# Substitutions in an antibody Fv against a PRC-barrel domain protein

The target was a PRC-barrel domain containing protein from Microbacterium.

Target sequence (residues cited without a prefix): MNARTGAATAPSLVALGMDRWRVLDGAGVVIGVVDALLRPEGTCYRARRYRWSSRSFVDVGEFWRRDDAVAVLRRG

Starting Fv (heavy chain H: and light chain L:, each numbered sequentially): VH: EVQLVQSGAEVKKPGSSVKVSCKASGGSLRDYEISWVRQAPGQGLEWMGGIIPILGTTNYAQKFQGRVTITADESTSTAYMELSSLRSEDTAVYYCARLDLTTDEAVIWGQGTLVTVSS VL: NFMLTQPHSVSESPGKTVTISCTRSSGKIWKMAVYWYQQRPGSAPTTVIYRNDKRPSGVPDRFSGSIDSSSNSASLTISGLKTEDEADYYCQSHESTTNVAVFGGGTKLTVL

Modelled complex:
Amino acid sequence: MNARTGAATAPSLVALGMDRWRVLDGAGVVIGVVDALLRPEGTCYRARRYRWSSRSFVDVGEFWRRDDAVAVLRRG
Amino acid sequence: EVQLVQSGAEVKKPGSSVKVSCKASGGSLRDYEISWVRQAPGQGLEWMGGIIPILGTTNYAQKFQGRVTITADESTSTAYMELSSLRSEDTAVYYCARLDLTTDEAVIWGQGTLVTVSS
Amino acid sequence: NFMLTQPHSVSESPGKTVTISCTRSSGKIWKMAVYWYQQRPGSAPTTVIYRNDKRPSGVPDRFSGSIDSSSNSASLTISGLKTEDEADYYCQSHESTTNVAVFGGGTKLTVL
Repeated sequence: MNARTGAATAPSLVALGMDRWRVLDGAGVVIGVVDALLRPEGTCYRARRYRWSSRSFVDVGEFWRRDDAVAVLRRG
Repeated sequence: EVQLVQSGAEVKKPGSSVKVSCKASGGSLRDYEISWVRQAPGQGLEWMGGIIPILGTTNYAQKFQGRVTITADESTSTAYMELSSLRSEDTAVYYCARLDLTTDEAVIWGQGTLVTVSS
Repeated sequence: NFMLTQPHSVSESPGKTVTISCTRSSGKIWKMAVYWYQQRPGSAPTTVIYRNDKRPSGVPDRFSGSIDSSSNSASLTISGLKTEDEADYYCQSHESTTNVAVFGGGTKLTVL
């Protein structure tokens, strides 16, 4: 089978301290970052995708669950 | 205001290595790209390589592949460039430059580090 | 890989306008951000234009950047030239899929 199937079993998140994660795609390539943010309403999770054209992060949104923040980065 | 402060001038023998530091005073490296650019006497700017710590990526210009190593220590907000197997043509001013990946801010430059390779 | 080609030198009188070109040899100029740097003799470079057309704080509005898709080039335009604008100017862009960057060869601006 292809190497991408084997890479899909690699960790999808890499912790960058206690409040930030590097998000990987199925091939192990970094596609974005998730941050835990303290809000008055509770902790939310900000997803940011990297754009090579502008050499900058694009804010994709904030989510109440970390899994949702990760999922949006992996779908795009 | 954030400044990039580089280590001092160095004189090196051919065949040795040099490691230049670049500290982001009053700031961080977490959401930045750090590039290293050199300028030989009377010449233009030459990109050597760069690091994006938050993405875990490092790339080098083909000319320097195998001789240059770029690293970052986020705990000290300091980036490093090490150039090995020095030759007289490596005599140059070495600059670091920082690009903000999160805001619409300009690239800022370090003051430069003169490295002289005596033959 | 690609090259960024700049004129070696340009000159113009105080008060006039000069345009420095930066032509990309392959790939589209408009797909990757262009940066412009000023370097006075004996000094580190400073940024005068970033991300095509943006000015850092402290850079006068007589400095402007533009992109021309048809000629596959970027331009730095300096109006109301002053003697202190005399410097070397470099453009920079990068590869489409990496952080590998390329500088133009530089343009020496003389203000006569």

All structures and binding outcomes here were computed, and only experiments could confirm them.

## Design 1: L:lysine 31 to glutamate, L:tyrosine 35 to phenylalanine

This design was a better predicted binder than the start and became the template, the running best on which further substitutions were made. Both side chains at L:31 only grazed the target's Ser53. Removing the hydroxyl at L:35 ended faint contacts with Ser54 and Arg55, and H:Arg30 lost a hydrogen bond to the Leu16 backbone. These contacts did not explain the gain.

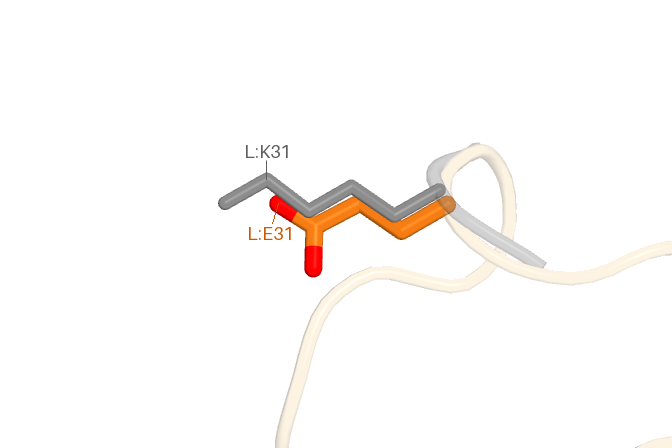
L:lysine 31 to glutamate, with the old side chain gray and the new one orange; target residues, blue in close-ups, were too distant to draw. Here and below, any dashes link polar atoms that lie close in one sampled model; the text goes by what most predictions agree on, which may be fewer bonds.

## Design 2: L:lysine 28 to serine, L:serine 96 to proline

Predicted binding was essentially unchanged, and the template stayed. Neither position, in CDR-L1 and CDR-L3 respectively, touched the target steadily before or after, which probably explained why a lost charge and a stiffer backbone mattered so little.

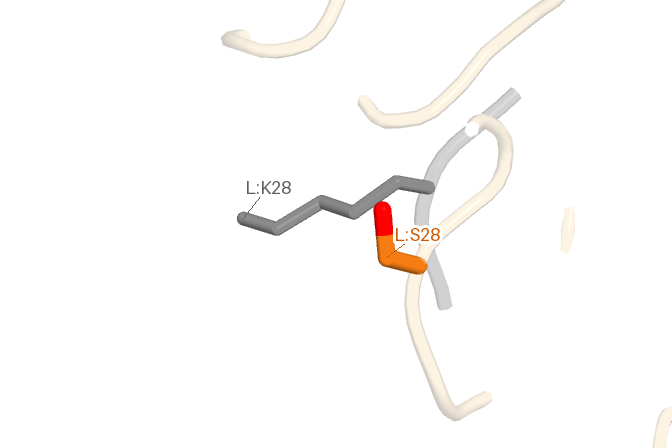
L:lysine 28 to serine, with no target residue near enough to draw.

## Design 3: H:arginine 30 to serine, L:methionine 32 to alanine

The pair was level with the template by the score and was not kept. H:Arg30 had formed a salt bridge with Asp19 while lying against the like-charged Arg20, so serine may have removed an attraction and a repulsion together. Alanine gave up most of the methionine's contact with Ser53. Meanwhile, L:His94 traded its hydrogen bond to Arg55 for bonds to the backbone of Trp52 and Ser53.

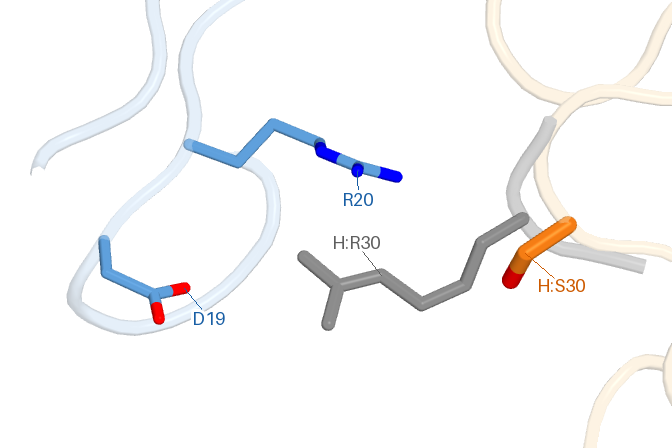
H:arginine 30 to serine beside the target's Asp19 and Arg20.

## Design 4: H:leucine 99 to glutamate, L:alanine 33 to histidine

Together these substitutions were predicted to stabilize the complex, and both entered the template. In CDR-H3, leucine had merely rested against Arg55, whereas glutamate formed a salt bridge with it. L:His33 lost the alanine's backbone hydrogen bond with Ser53 and only brushed Ser54. Arg55 also gained packing from L:Met32 and a hydrogen bond from L:Asn99. Fuller engagement of this arginine plausibly helped, although neither substitution was tested alone.

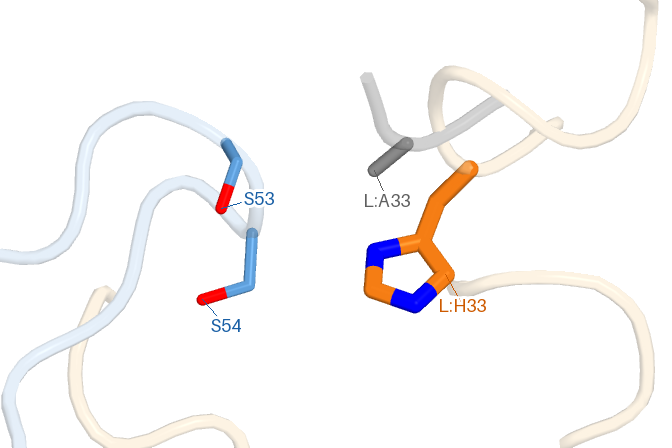
L:alanine 33 to histidine near the target's Ser53 and Ser54.

## Design 5: H:arginine 30 to serine, H:threonine 57 to isoleucine

The result was a comparable predicted binder, so the template stood. H:Ser30 gave up the Asp19 salt bridge but hydrogen-bonded to Arg20. In CDR-H2, the more hydrophobic H:Ile57 settled against Trp52 as H:Ile52 lost its packing there, suggesting an exchange of contacts with little net benefit.

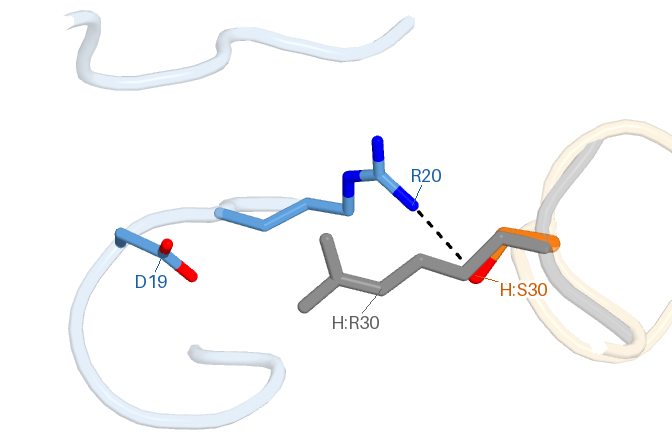
H:arginine 30 to serine, shown with the target's Asp19 and Arg20.

## Design 6: H:arginine 30 to serine, H:aspartate 100 to serine

This combination was inferior by the score and was dropped. H:Ser30 again lacked the Asp19 salt bridge, but its tolerance in earlier pairs cast suspicion on H:100. The aspartate had made no steady target contact, and serine only grazed Arg55. Packing of H:Asp31 against Phe57 and H:Ile52 against Tyr50 disappeared, so the aspartate may have acted indirectly, through loop shape or charge.

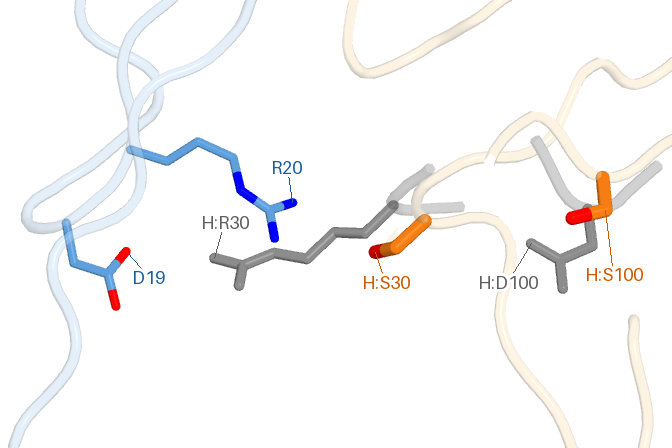
H:arginine 30 to serine and H:aspartate 100 to serine, with the target's Asp19 and Arg20.

## Design 7: H:glutamate 33 to tryptophan, L:methionine 32 to tryptophan

A far poorer predicted binder resulted, and it was discarded. In the template, H:Glu33 had formed a salt bridge with Arg55 and L:Met32 had packed against it. The variant could not be placed reliably on the target, leaving its contacts unknown. Two bulky rings may have crowded the arginine while depriving it of a countercharge.

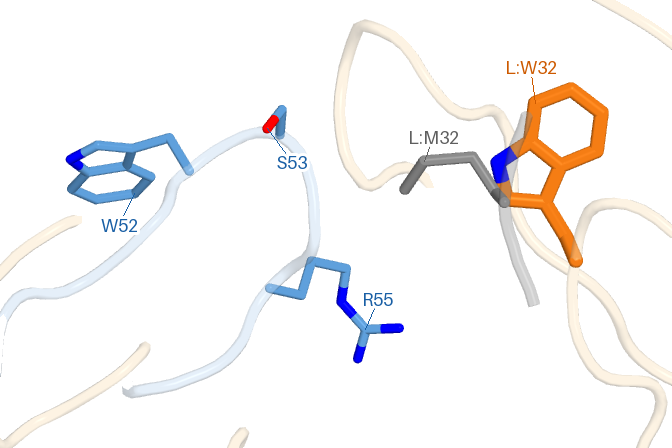
L:methionine 32 to tryptophan with the target's Trp52, Ser53 and Arg55.

## Design 8: H:isoleucine 54 to leucine, L:histidine 94 to phenylalanine

Predicted stability hardly moved, and the template was retained. Leucine preserved the packing against Arg20, Val33 and Phe57, along with the backbone hydrogen bond to Arg22. L:Phe94 lost the histidine's hydrogen bond to Arg55 but still lay against it, suggesting that a ring could suffice here.

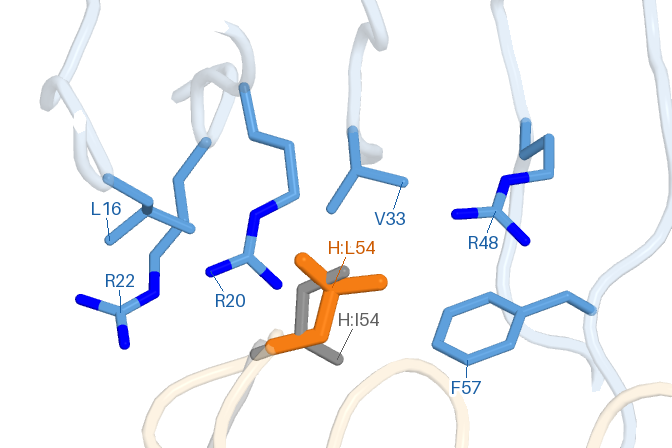
H:isoleucine 54 to leucine among the target's Leu16, Arg20, Arg22, Val33, Arg48 and Phe57.

## Design 9: H:leucine 101 to histidine, L:histidine 94 to aspartate

These substitutions were predicted to destabilize the complex greatly and were rejected. H:Leu101 had packed against Tyr50 and Phe57 and shared a backbone hydrogen bond with Phe57. The more polar histidine lost all of this and lay against Arg55 instead. L:Asp94 formed a salt bridge with Arg55, but that apparently could not offset the loss of the hydrophobic anchor and of the ring at L:94.

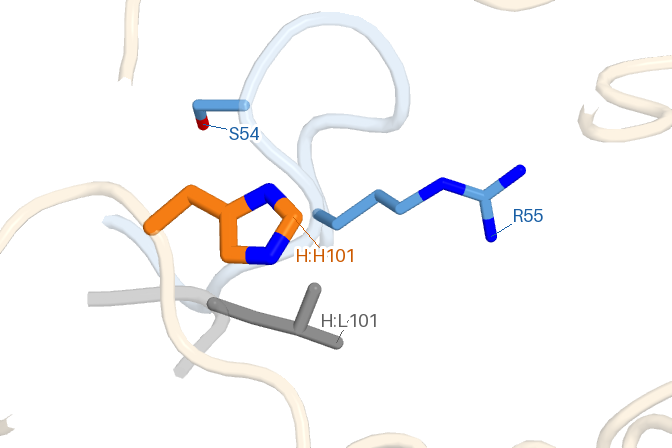
H:leucine 101 to histidine near the target's Ser54 and Arg55, with the old binder laid onto the new pose.

## Design 10: H:leucine 55 to aspartate, L:histidine 94 to glutamate

By the score this design was far inferior, and the template stayed. H:Leu55 had rested against Tyr50 and Trp52, while L:His94 had packed and hydrogen-bonded with Arg55. No trustworthy arrangement emerged for the variant. Burying a carboxylate against aromatic rings was probably costly, though the substitution at L:94 may also have contributed.

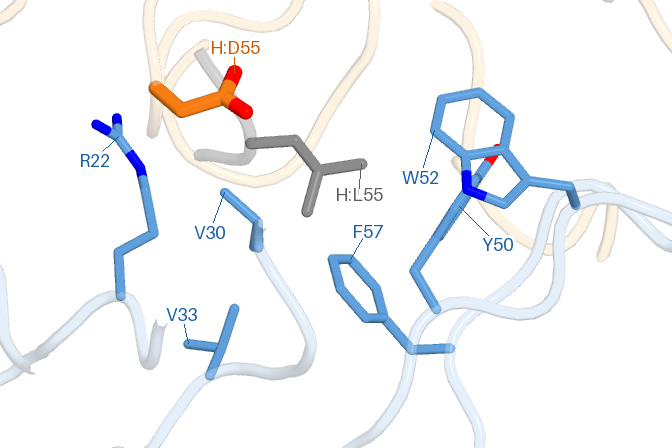
H:leucine 55 to aspartate, laid onto the earlier design's pose, with target residues including Tyr50, Trp52 and Phe57.

## Design 11: H:isoleucine 52 to threonine, L:methionine 32 to isoleucine

This pair was about neutral for predicted binding and was not adopted. Threonine lost the packing against Tyr50 and Trp52, while L:Ile32 maintained the contact with Arg55. H:Leu101 also lost its packing against Tyr50, and the H:Arg30 backbone gained a hydrogen bond to Arg20. Why the lost packing cost so little was unclear.

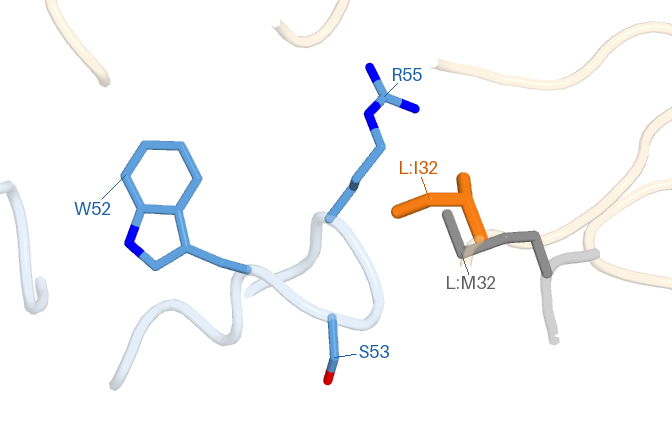
L:methionine 32 to isoleucine beside the target's Trp52, Ser53 and Arg55.

## Design 12: H:arginine 30 to serine, H:glutamate 33 to leucine

The design was a much poorer predicted binder and was set aside. H:Ser30 exchanged the Asp19 salt bridge for a hydrogen bond to Arg20, as in the neutral design 5. The likelier cause was therefore H:Leu33, which lost the salt bridge to Arg55 and scarcely reached that residue. As in design 7, removing this acid accompanied a large decline.

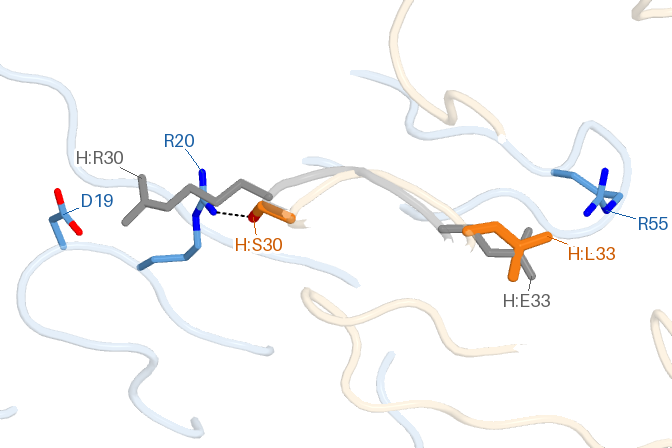
H:arginine 30 to serine and H:glutamate 33 to leucine, with the target's Asp19, Arg20 and Arg55.

## Design 13: H:isoleucine 54 to glutamine, H:glutamate 99 to tyrosine

The pair was predicted to destabilize the complex and was not kept. Polar glutamine retained the backbone hydrogen bond to Arg22 and the contact with Phe57, but lost packing against Arg20 and Val33. Tyrosine replaced the Arg55 salt bridge with a glancing contact. Either loss could have been responsible.

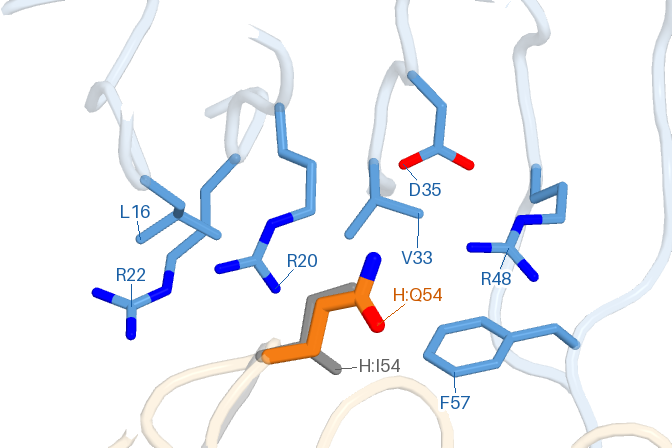
H:isoleucine 54 to glutamine among target residues including Arg20, Arg22, Val33 and Phe57.

## Design 14: H:glutamate 99 to glutamine, L:arginine 51 to asparagine

This variant was far inferior by the score, leaving the template unchanged. Glutamine reduced the Arg55 salt bridge to a hydrogen bond. In CDR-L2, L:Arg51 had hydrogen-bonded to the backbone of Ser54 and Arg55, whereas the shorter asparagine made no steady contact. Loosening the hold on both the side chain and the backbone of Arg55 plausibly explained the size of the decline.

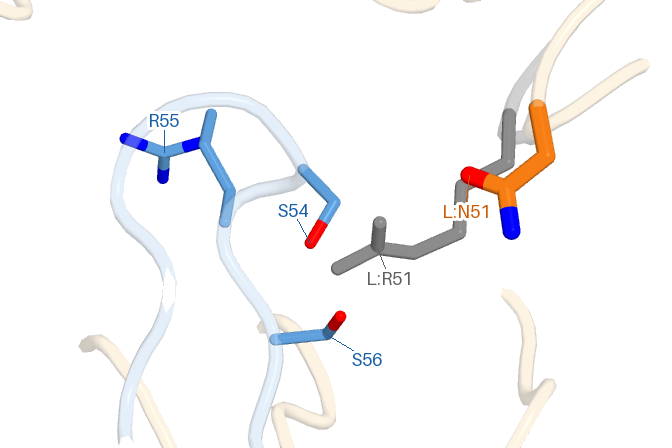
L:arginine 51 to asparagine near the target's Ser54, Arg55 and Ser56.

## Design 15: H:glycine 56 to tryptophan, L:histidine 94 to tryptophan

This design was superior by the score and became the template. H:Gly56 had only skimmed Arg22, but tryptophan spread across Val14, Arg22, Leu24 and Val30. L:Trp94 kept a ring against Arg55, although that arginine lost its salt bridge with H:Glu99 and its hydrogen bonds with L:94 and L:Asn99. Covering a largely hydrophobic patch probably outweighed those losses, but the two substitutions were not separated.

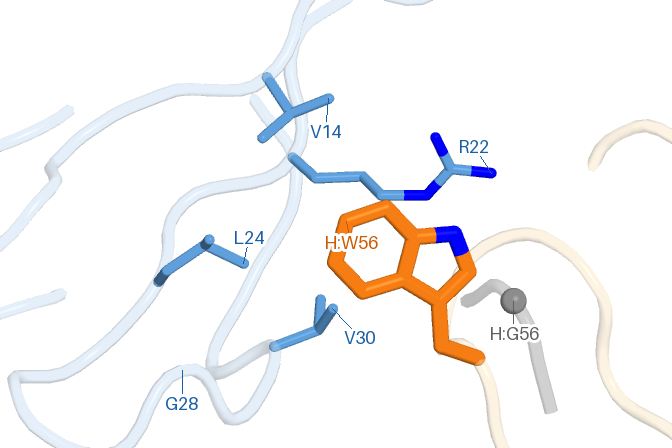
H:glycine 56 to tryptophan with the target's Val14, Arg22, Leu24, Gly28 and Val30.

## The final design

Design 15 was the best overall and a far better predicted binder than the start, with moderate confidence in its modelled interface. It carried H:Trp56, H:Glu99, L:Glu31, L:His33, L:Phe35 and L:Trp94.

Final sequence: VH: EVQLVQSGAEVKKPGSSVKVSCKASGGSLRDYEISWVRQAPGQGLEWMGGIIPILWTTNYAQKFQGRVTITADESTSTAYMELSSLRSEDTAVYYCAREDLTTDEAVIWGQGTLVTVSS VL: NFMLTQPHSVSESPGKTVTISCTRSSGKIWEMHVFWYQQRPGSAPTTVIYRNDKRPSGVPDRFSGSIDSSSNSASLTISGLKTEDEADYYCQSWESTTNVAVFGGGTKLTVL

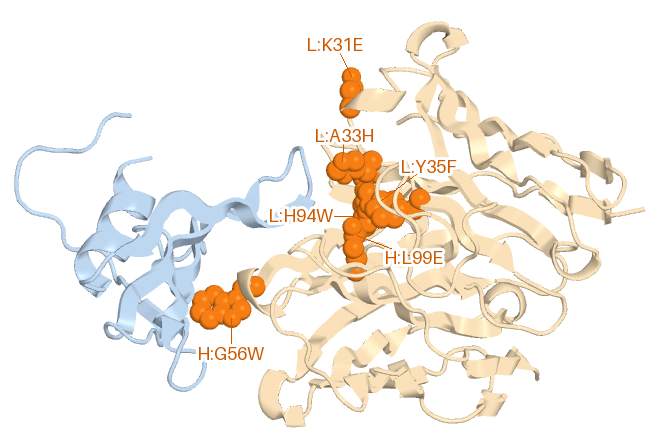
The final complex, with the target pale blue, the binder pale orange and side chains differing from the start as orange spheres.

## What the predictions favored

The predictions favored acids facing the target's arginines: H:Glu33 at Arg55 and, though never varied, H:Asp31 at Arg20 and Arg48 and H:Glu74 at Arg22. Both designs that replaced H:Glu99 fared worse, yet its salt bridge was absent from the final model. Arg55 was also well served by an aromatic ring at L:94 and by L:Arg51 reaching its backbone.

Hydrophobic side chains carried much of the remaining interface: isoleucine or leucine at H:54 against Val33 and Phe57, leucines at H:55 and H:101 against Tyr50 and Phe57, and tryptophan at H:56 over Val14, Leu24 and Val30.

With the caution that every substitution came in a pair, the predictions argued against polar or charged residues at H:54, H:55 and H:101, acids at L:94, shortening L:Arg51, and removing the negative charge at H:33, H:99 or H:100.